Mutating a minibinder against Staphylococcus Rot

The target is Rot, the repressor of toxins: MTDGKADNKNGIKALYSLQTEIETVFDAIAEKFELTKDELLILLTLWEKGAMTLKEMDKFVQIKSYKRSRTYNHLVSKKWIFKERPTNDERTVMIYYNEDMLDKKRDLFAMIASEIKHHQTKMDQQYSQIMKLGLGN

The starting design is an 88-residue minibinder: SVTGDEGYTEEETRRAVDELYRALAAESEPSEASRKARTIYHLAKRQSGFSPAFIRRVLAAFRAGDEREIERLEDLALEFVRERRRAQ

Predicted complex (target, then binder):
């Protein structure tokens, strides 16, 4: 028999290591593009689904209320999106992606692919270790 | 095509864009078709070179609830914008 009684504890440490590696990918994106996870998800949703109200976006990206306004305002200040109020409805806010940022979108998607590829071998090893240790218990 | 009829004026495009906006603003419940049509409206408002014929196709597709056509028209609009940026 090859495995000891600590397999569950080792598997949980391996899970933690994989989580840390995934967070490193997001940290790299945040550093280069100055985007949080919430901000990235908003952009991905706008690029996929099109322009919508803030209320509509709440159905796709749930943001804690204490940072919701800051999140959208940061995207506006960085010129990723525009906000617009309809003339006749002061309580409705539309958001649109900024088409001048399409080159940066391409660069972002290229970086995401590159970061995943760069971490792929280690994440594969961490996943294999999790399955071996956690299931071998 | 996005540029369509070369015999149009910017005022004709602006008028078509205004008509599209009014149709979108009258909608009480947003749909997936309306989100993509709003994206095209935004692009046409900010970018020159969209023909009135193209904008009227978007409006017609929106009124018909033709989500597949709206999606195709959005792709055409985005490619037009991307091609203009490469030419600069």
């Amino acid at each position: 028999m090859t495995d000891g009684k600590a397999d569950n504890k080792n598997g949980i440490k391996a899970l933690y290591s994989l989580q840390t590696e995934i967070e490193t990918v997001f940290d790299a994106i945040a550093e280069k593009f100055e985007l949080t996870k919430d901000e990235l998800l908003i952009l991905l949703t706008l690029w996929e689904k099109g322009a919508m109200t803030l209320k509509e976006m709440d159905k796709f990206v749930q943001i804690k209320s204490y940072k919701r306004s800051r999140t959208y305002n940061h995207l506006v200040s960085k010129k990723w999106i525009f906000k617009e109020r309809p003339t006749n409805d002061e309580r409705t806010v539309m958001i649109y992606y900024n088409e001048d940022m399409l080159d940066k979108k391409r660069d972002l998607f290229a970086m995401i692919a590159s970061e995943i590829k760069h971490h792929q071998t280690k994440m594969d090893q961490q996943y294999s270790q999790i399955m071996k240790l956690g299931l071998g218990n | 095509s996005v540029t369509g009829d070369e015999g149009y004026t910017e005022e004709e495009t602006r008028r078509a864009v205004d008509e599209l906006y009014r149709a979108l603003a009258a909608e009480s419940e947003p749909s997936e078709a309306s989100r993509k049509a709003r994206t095209i409206y935004h692009l046409a408002k900010r970018q020159s070179g969209f023909s009135p014929a193209f904008i009227r196709r978007v409006l017609a597709a929106f009124r018909a609830g033709d989500e597949r056509e709206i999606e195709r028209l959005e792709d055409l609009a985005l490619e037009f914008v991307r091609e203009r940026r490469r030419a600069q």

The site on Rot includes a loop around Ala51, strands bearing Phe82, Tyr96 and Tyr97, and an acidic loop at Glu99 and Asp100. The binder faces it mainly with helices 2 and 4. All structures and binding outcomes here are computed, and none has been measured. Each mutant is built on and compared with the baseline, the best design so far.

Problem: Hypothetically, would R35S make this binder worse at binding Rot or better?

Solution: Worse, by prediction. Arg35, on binder helix 2, lies against Rot's Gly50, Ala51, Met52 and Phe60 and forms a salt bridge with Glu56. Serine probably lacks the reach and charge to replace it, and the mutant cannot be placed reliably on Rot.

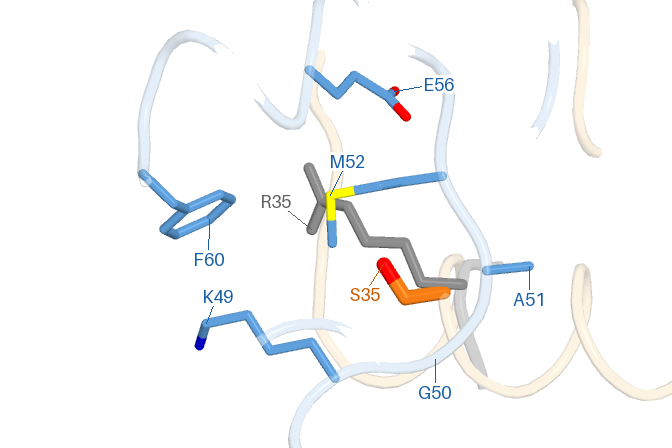
R35S is shown near Rot's Ala51, Glu56 and Phe60, with the old side chain gray, the new one orange and target residues blue. Here and below, any dashes link polar atoms that lie close in one sampled model; only those that persist from model to model count as bonds in the text.

Problem: Is binding to Rot enhanced by K36T/H42F?

Solution: No, predicted binding is diminished. On helix 2, Lys36 hydrogen-bonds to the backbone of Rot's Glu48, and His42 rests against Rot's Phe82 and Tyr96. The mutant has no dependable pose, and neither mutation can be blamed alone.

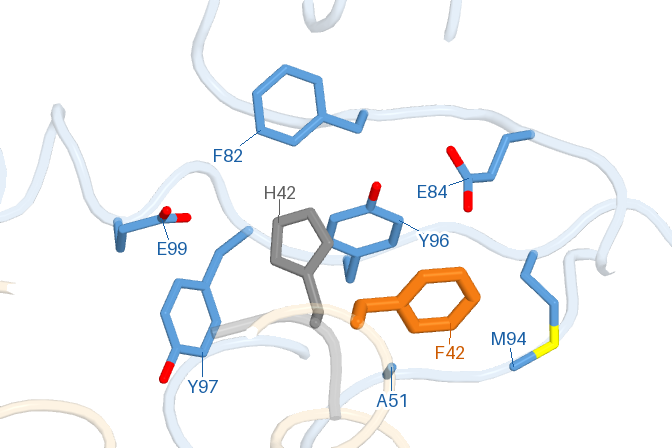
H42F is shown with Rot's Phe82, Tyr96 and Tyr97.

Problem: What happens to binding when the binder carries R38K/E74K?

Solution: Predicted binding deteriorates. Arg38 on helix 2 pairs with Rot's Glu56 and touches its Met94, while Glu74 on helix 4 only grazes Rot's Tyr97. The mutant's placement is uncertain, although position 38 stays positive.

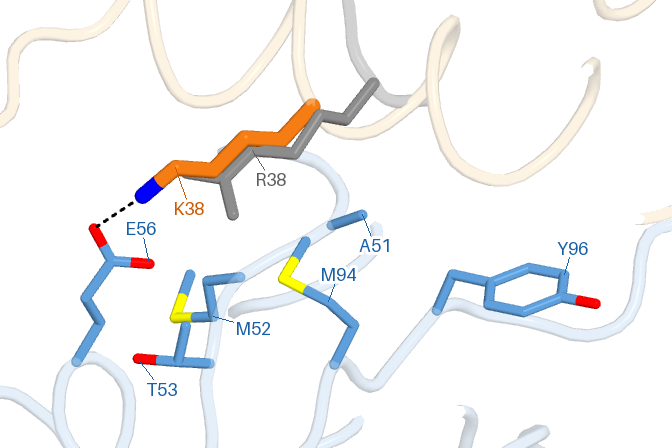
R38K is shown with Rot's Glu56 and Met94.

Problem: Would R35K/T39F make binding worse or better?

Solution: Worse, in the model. Thr39 on helix 2 hydrogen-bonds to the backbone of Rot's Ala51 and sits against its Tyr97. Phenylalanine adds bulk and removes the hydroxyl, while lysine lacks the flat, branched tip of the binder's Arg35. Either could explain why no clear pose emerges.

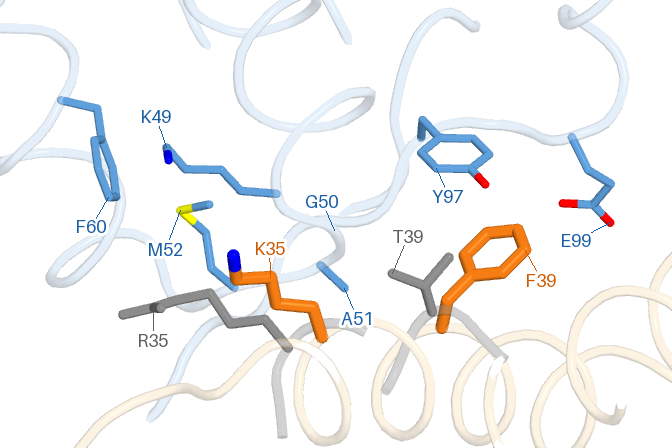
R35K/T39F is shown with Rot's Ala51, Phe60 and Tyr97.

Problem: Does H42Q enhance binding?

Solution: No, computed binding is diminished, and the binder's position becomes uncertain. Glutamine can form hydrogen bonds but has no ring, which suggests that histidine's shape matters against Rot's aromatic Phe82 and Tyr96.

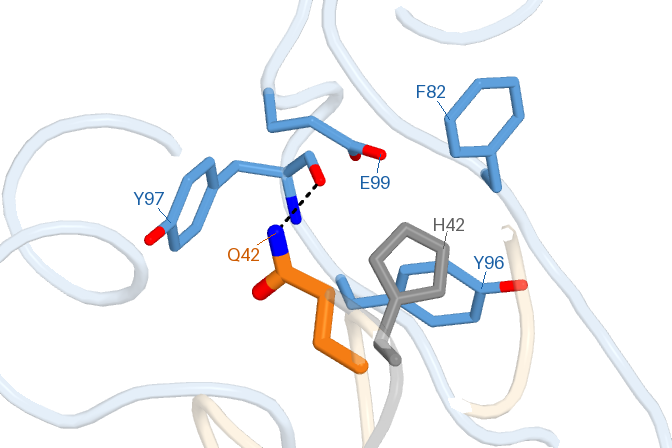
H42Q is shown with Rot's Phe82 and Tyr96.

Problem: What happens to binding with T39S/K45R?

Solution: Predicted binding improves greatly, and this mutant replaces the starting design as the baseline. Ser39 keeps threonine's contacts with Rot's Ala51 and Tyr97, and Arg45, also on helix 2, keeps lysine's salt bridge to Rot's Glu84. Shedding a methyl group may ease the fit, but the unchanged contacts do not explain the gain.

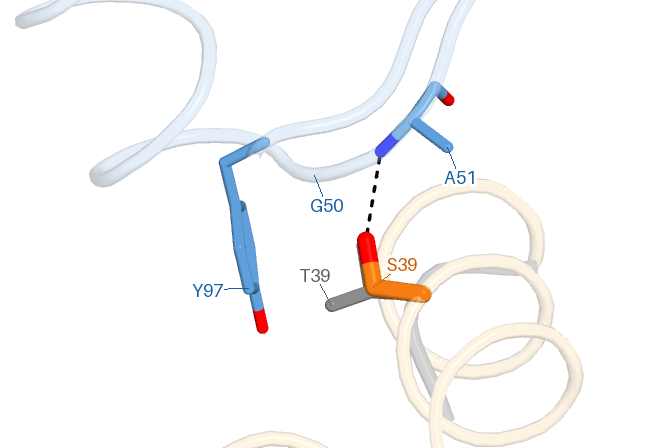
T39S is shown with Rot's Gly50, Ala51 and Tyr97.

Problem: Hypothetically, would Y21L/R46N leave binding worse or better?

Solution: Far worse, by prediction, with no trustworthy pose. Tyr21 on helix 1 only brushes Rot's Asn88, whereas Arg46 on helix 2 leans on Rot's Phe82 and forms salt bridges with its Glu99 and Asp100. Losing that charge is a plausible cause, though it is not isolated here.

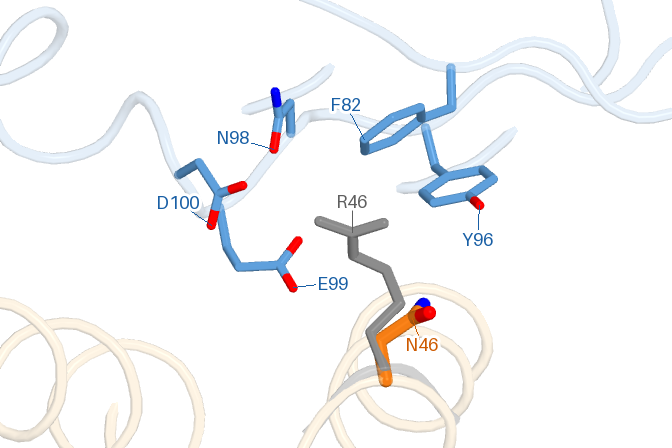
R46N is overlaid on the baseline pose near Rot's Phe82, Glu99 and Asp100.

Problem: Is binding enhanced by R82E?

Solution: Yes, predicted binding is enhanced, and R82E joins the baseline. This helix 4 position still touches Rot's Leu102 and gains a salt bridge to its Arg106, which may contribute. The binder's His42 also gains a hydrogen bond to the backbone of Rot's Tyr97.

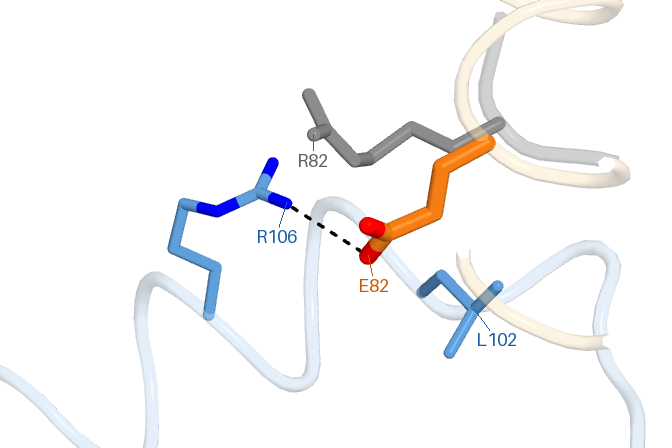
R82E is shown with Rot's Leu102 and Arg106.

Problem: What happens when the binder carries E82W?

Solution: Modelled binding stays about level, so Glu82 remains. Tryptophan gives up the salt bridge but lies against Rot's Leu102 and Arg106 and hydrogen-bonds to its Asp103, apparently an even trade.

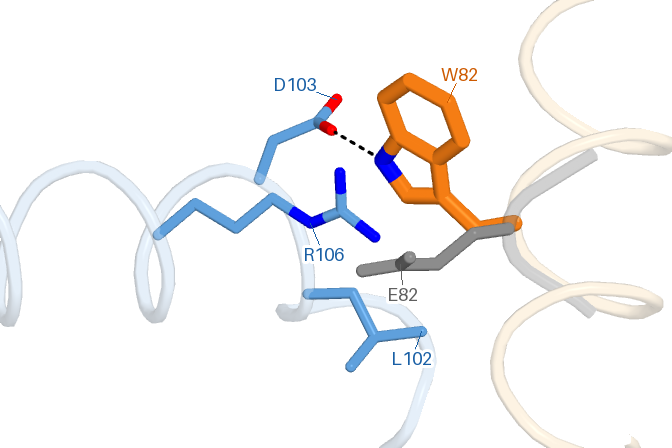
E82W is shown with Rot's Leu102, Asp103 and Arg106.

Problem: Would R46H make binding worse or better?

Solution: Worse, as computed. Histidine still meets Rot's Phe82 but loses the salt bridges to its Glu99 and Asp100, suggesting that this acidic loop prefers a long, positive side chain. A hydrogen bond from the binder's Tyr21 to Rot's Asn88 also disappears.

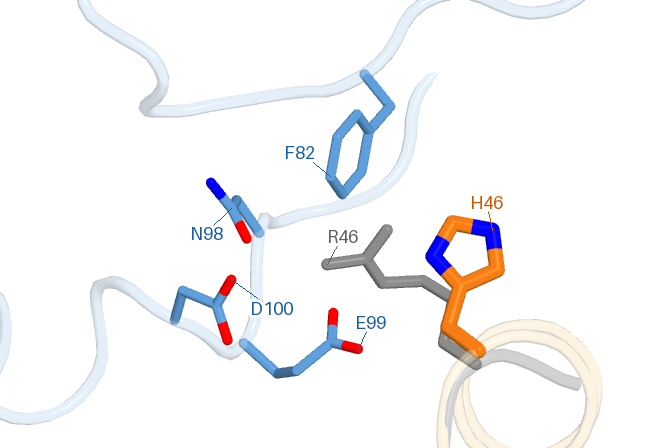
R46H is shown with Rot's Phe82, Glu99 and Asp100.

Problem: Does R45G/E74K enhance binding?

Solution: No, predicted binding is sharply diminished. Gly45 loses the salt bridge to Rot's Glu84 and may loosen the helix. Lys74 loses glutamate's hydrogen bond to Rot's Tyr97 and merely skims its Trp47. The binder's Tyr21, Lys36 and His42 also lose hydrogen bonds, though Lys36 gains contact with Rot's Lys49. Each mutation's share is unknown.

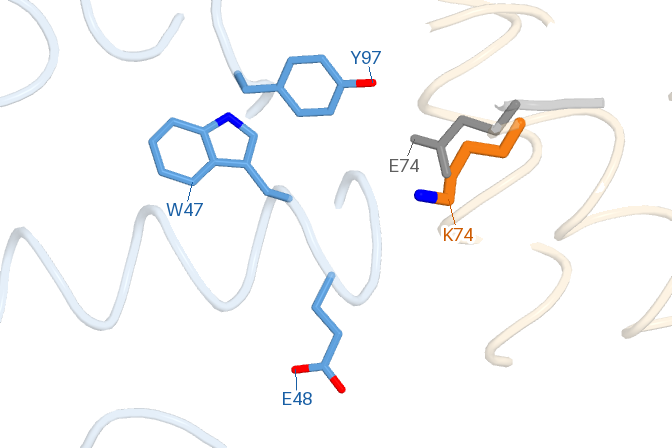
E74K is shown with Rot's Trp47, Glu48 and Tyr97.

Problem: What happens to binding with E32R/R35V?

Solution: Computed binding deteriorates badly, leaving no reliable pose. Glu32 on helix 2 hardly reaches Rot's Glu48 and Lys49. The likelier cause, given R35S, is that short, uncharged valine cannot stretch along Rot's Ala51 loop to Glu56.

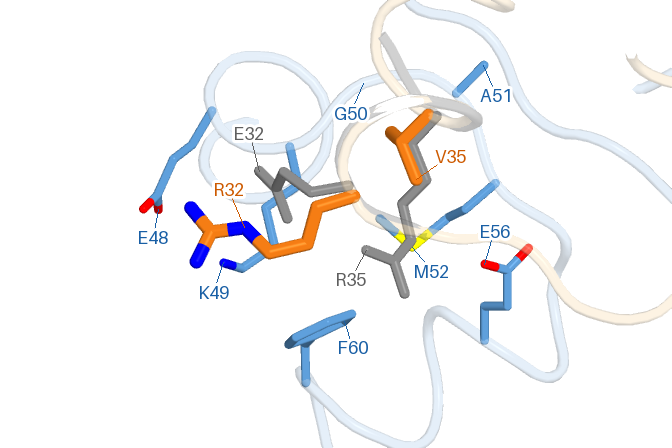
E32R/R35V is overlaid on the baseline pose near Rot's Lys49, Ala51 and Glu56.

Problem: Hypothetically, would K36R make binding worse or better?

Solution: Worse, by prediction. Arginine keeps the hydrogen bond to the backbone of Rot's Glu48, so the local contact offers no explanation. Farther along, the binder's His42 loses its bond to the backbone of Rot's Tyr97.

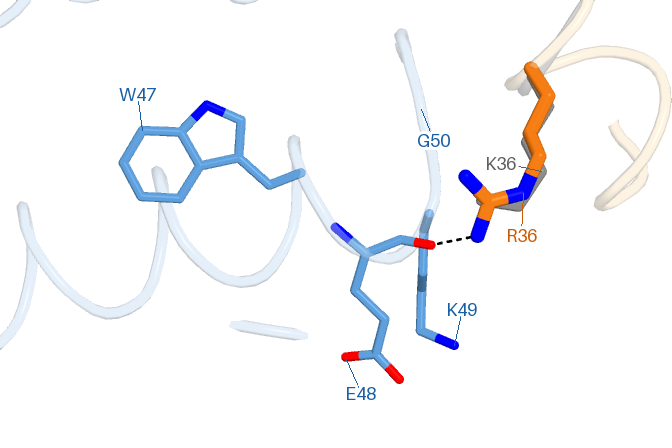
K36R is shown with Rot's Glu48 and Lys49.

Problem: Is binding enhanced by R45K?

Solution: No, predicted binding is essentially unaltered, and Arg45 stays. Lysine scarcely meets Rot's Glu84, but the binder's His42 now bonds to that glutamate instead of Rot's Tyr97, perhaps compensating. This reversal suggests that T39S supplies most of the gain from T39S/K45R.

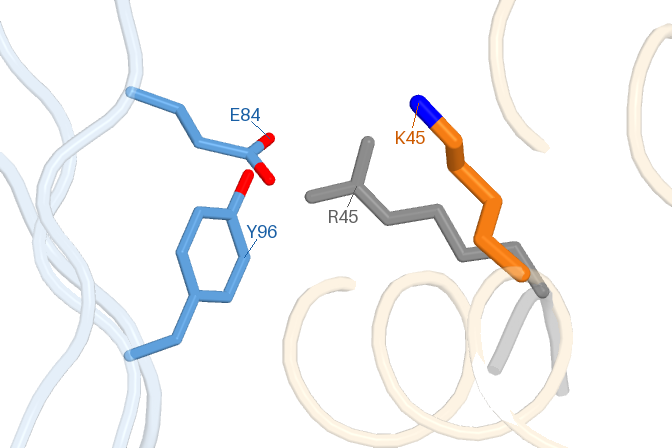
R45K is shown with Rot's Glu84 and Tyr96.

Problem: What happens when the binder carries E32P/Y41F?

Solution: Predicted binding improves, and both mutations enter the baseline. These helix 2 positions remain peripheral, with Pro32 grazing Rot's Lys49 and Phe41 its Tyr96. The binder's Arg38, however, now presses against Rot's Ala51 and hydrogen-bonds to its backbone. The benefit may therefore be indirect, and neither mutation can claim it alone.

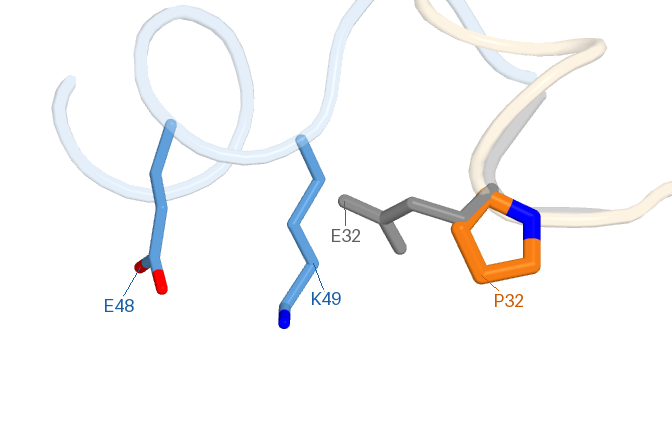
E32P is shown with Rot's Glu48 and Lys49.

Problem: Would V58A/E82R make binding worse or better?

Solution: Neither, in the model, so the baseline stands. Position 58 on helix 3 has no consistent contact with Rot before or after. Arg82 loses the salt bridge to Rot's Arg106 and most contact with its Leu102, so that bridge seems dispensable here, unless V58A offsets the loss.

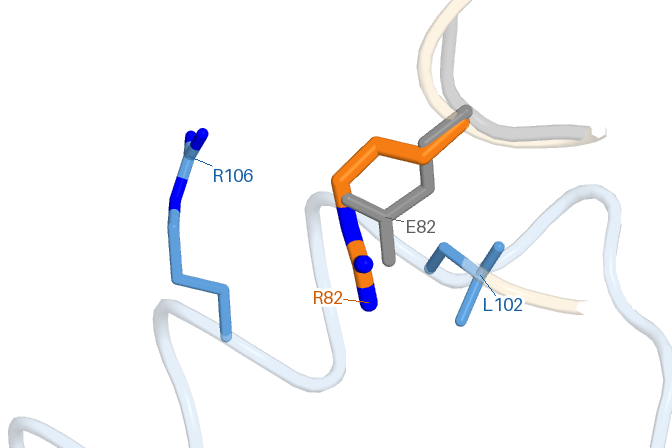
E82R is shown with Rot's Leu102 and Arg106.

Problem: Does R35W/K36Y enhance binding?

Solution: No, predicted binding is greatly diminished, and the mutant finds no convincing position. Bulky, neutral rings probably cannot reproduce the way the binder's flexible Arg35 and Lys36 reach Rot's Glu56 and the backbone of its Glu48.

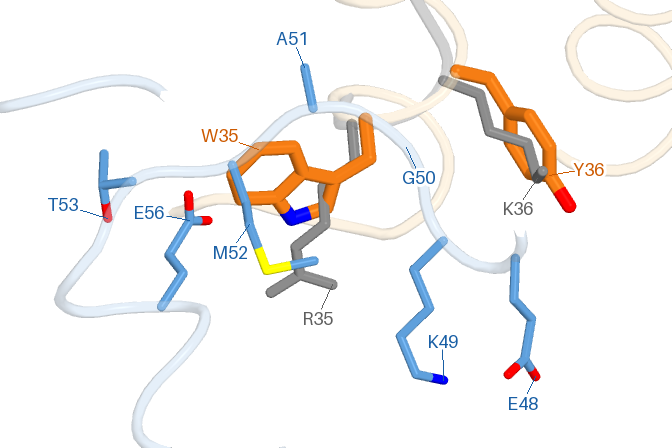
R35W/K36Y is overlaid on the baseline pose near Rot's Glu48, Ala51 and Glu56.

The best design overall carries E32P/T39S/Y41F/K45R/R82E and is predicted to bind far better than the start, with a confidently modelled interface: SVTGDEGYTEEETRRAVDELYRALAAESEPSPASRKARSIFHLARRQSGFSPAFIRRVLAAFRAGDEREIERLEDLALEFVEERRRAQ

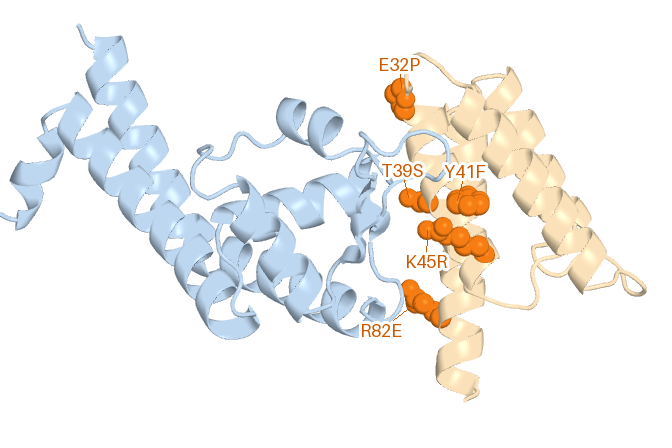
The final complex shows Rot in pale blue and the binder in pale orange, with side chains that differ from the start as orange spheres.

The predictions favor an interface carried by binder helix 2. They prefer arginine at 35 and 38, facing Rot's Ala51 loop and Glu56, and at 46, facing its Glu99 and Asp100, although the evidence for 38 comes from a double mutant. Between these, they favor lysine at 36, a small hydroxyl-bearing serine at 39 and histidine at 42 against Rot's aromatic strands. Pro32 and Phe41 help as a pair.

The binder's edges appear more forgiving: position 45 accepts arginine or lysine, and 82 does about equally well with glutamate or tryptophan. The predictions disfavor replacing Arg35 or Arg46, and even the mild swaps K36R and H42Q. Bulk at 39, glycine at 45 and lysine at 74 are also best avoided, though each is tested only alongside another mutation.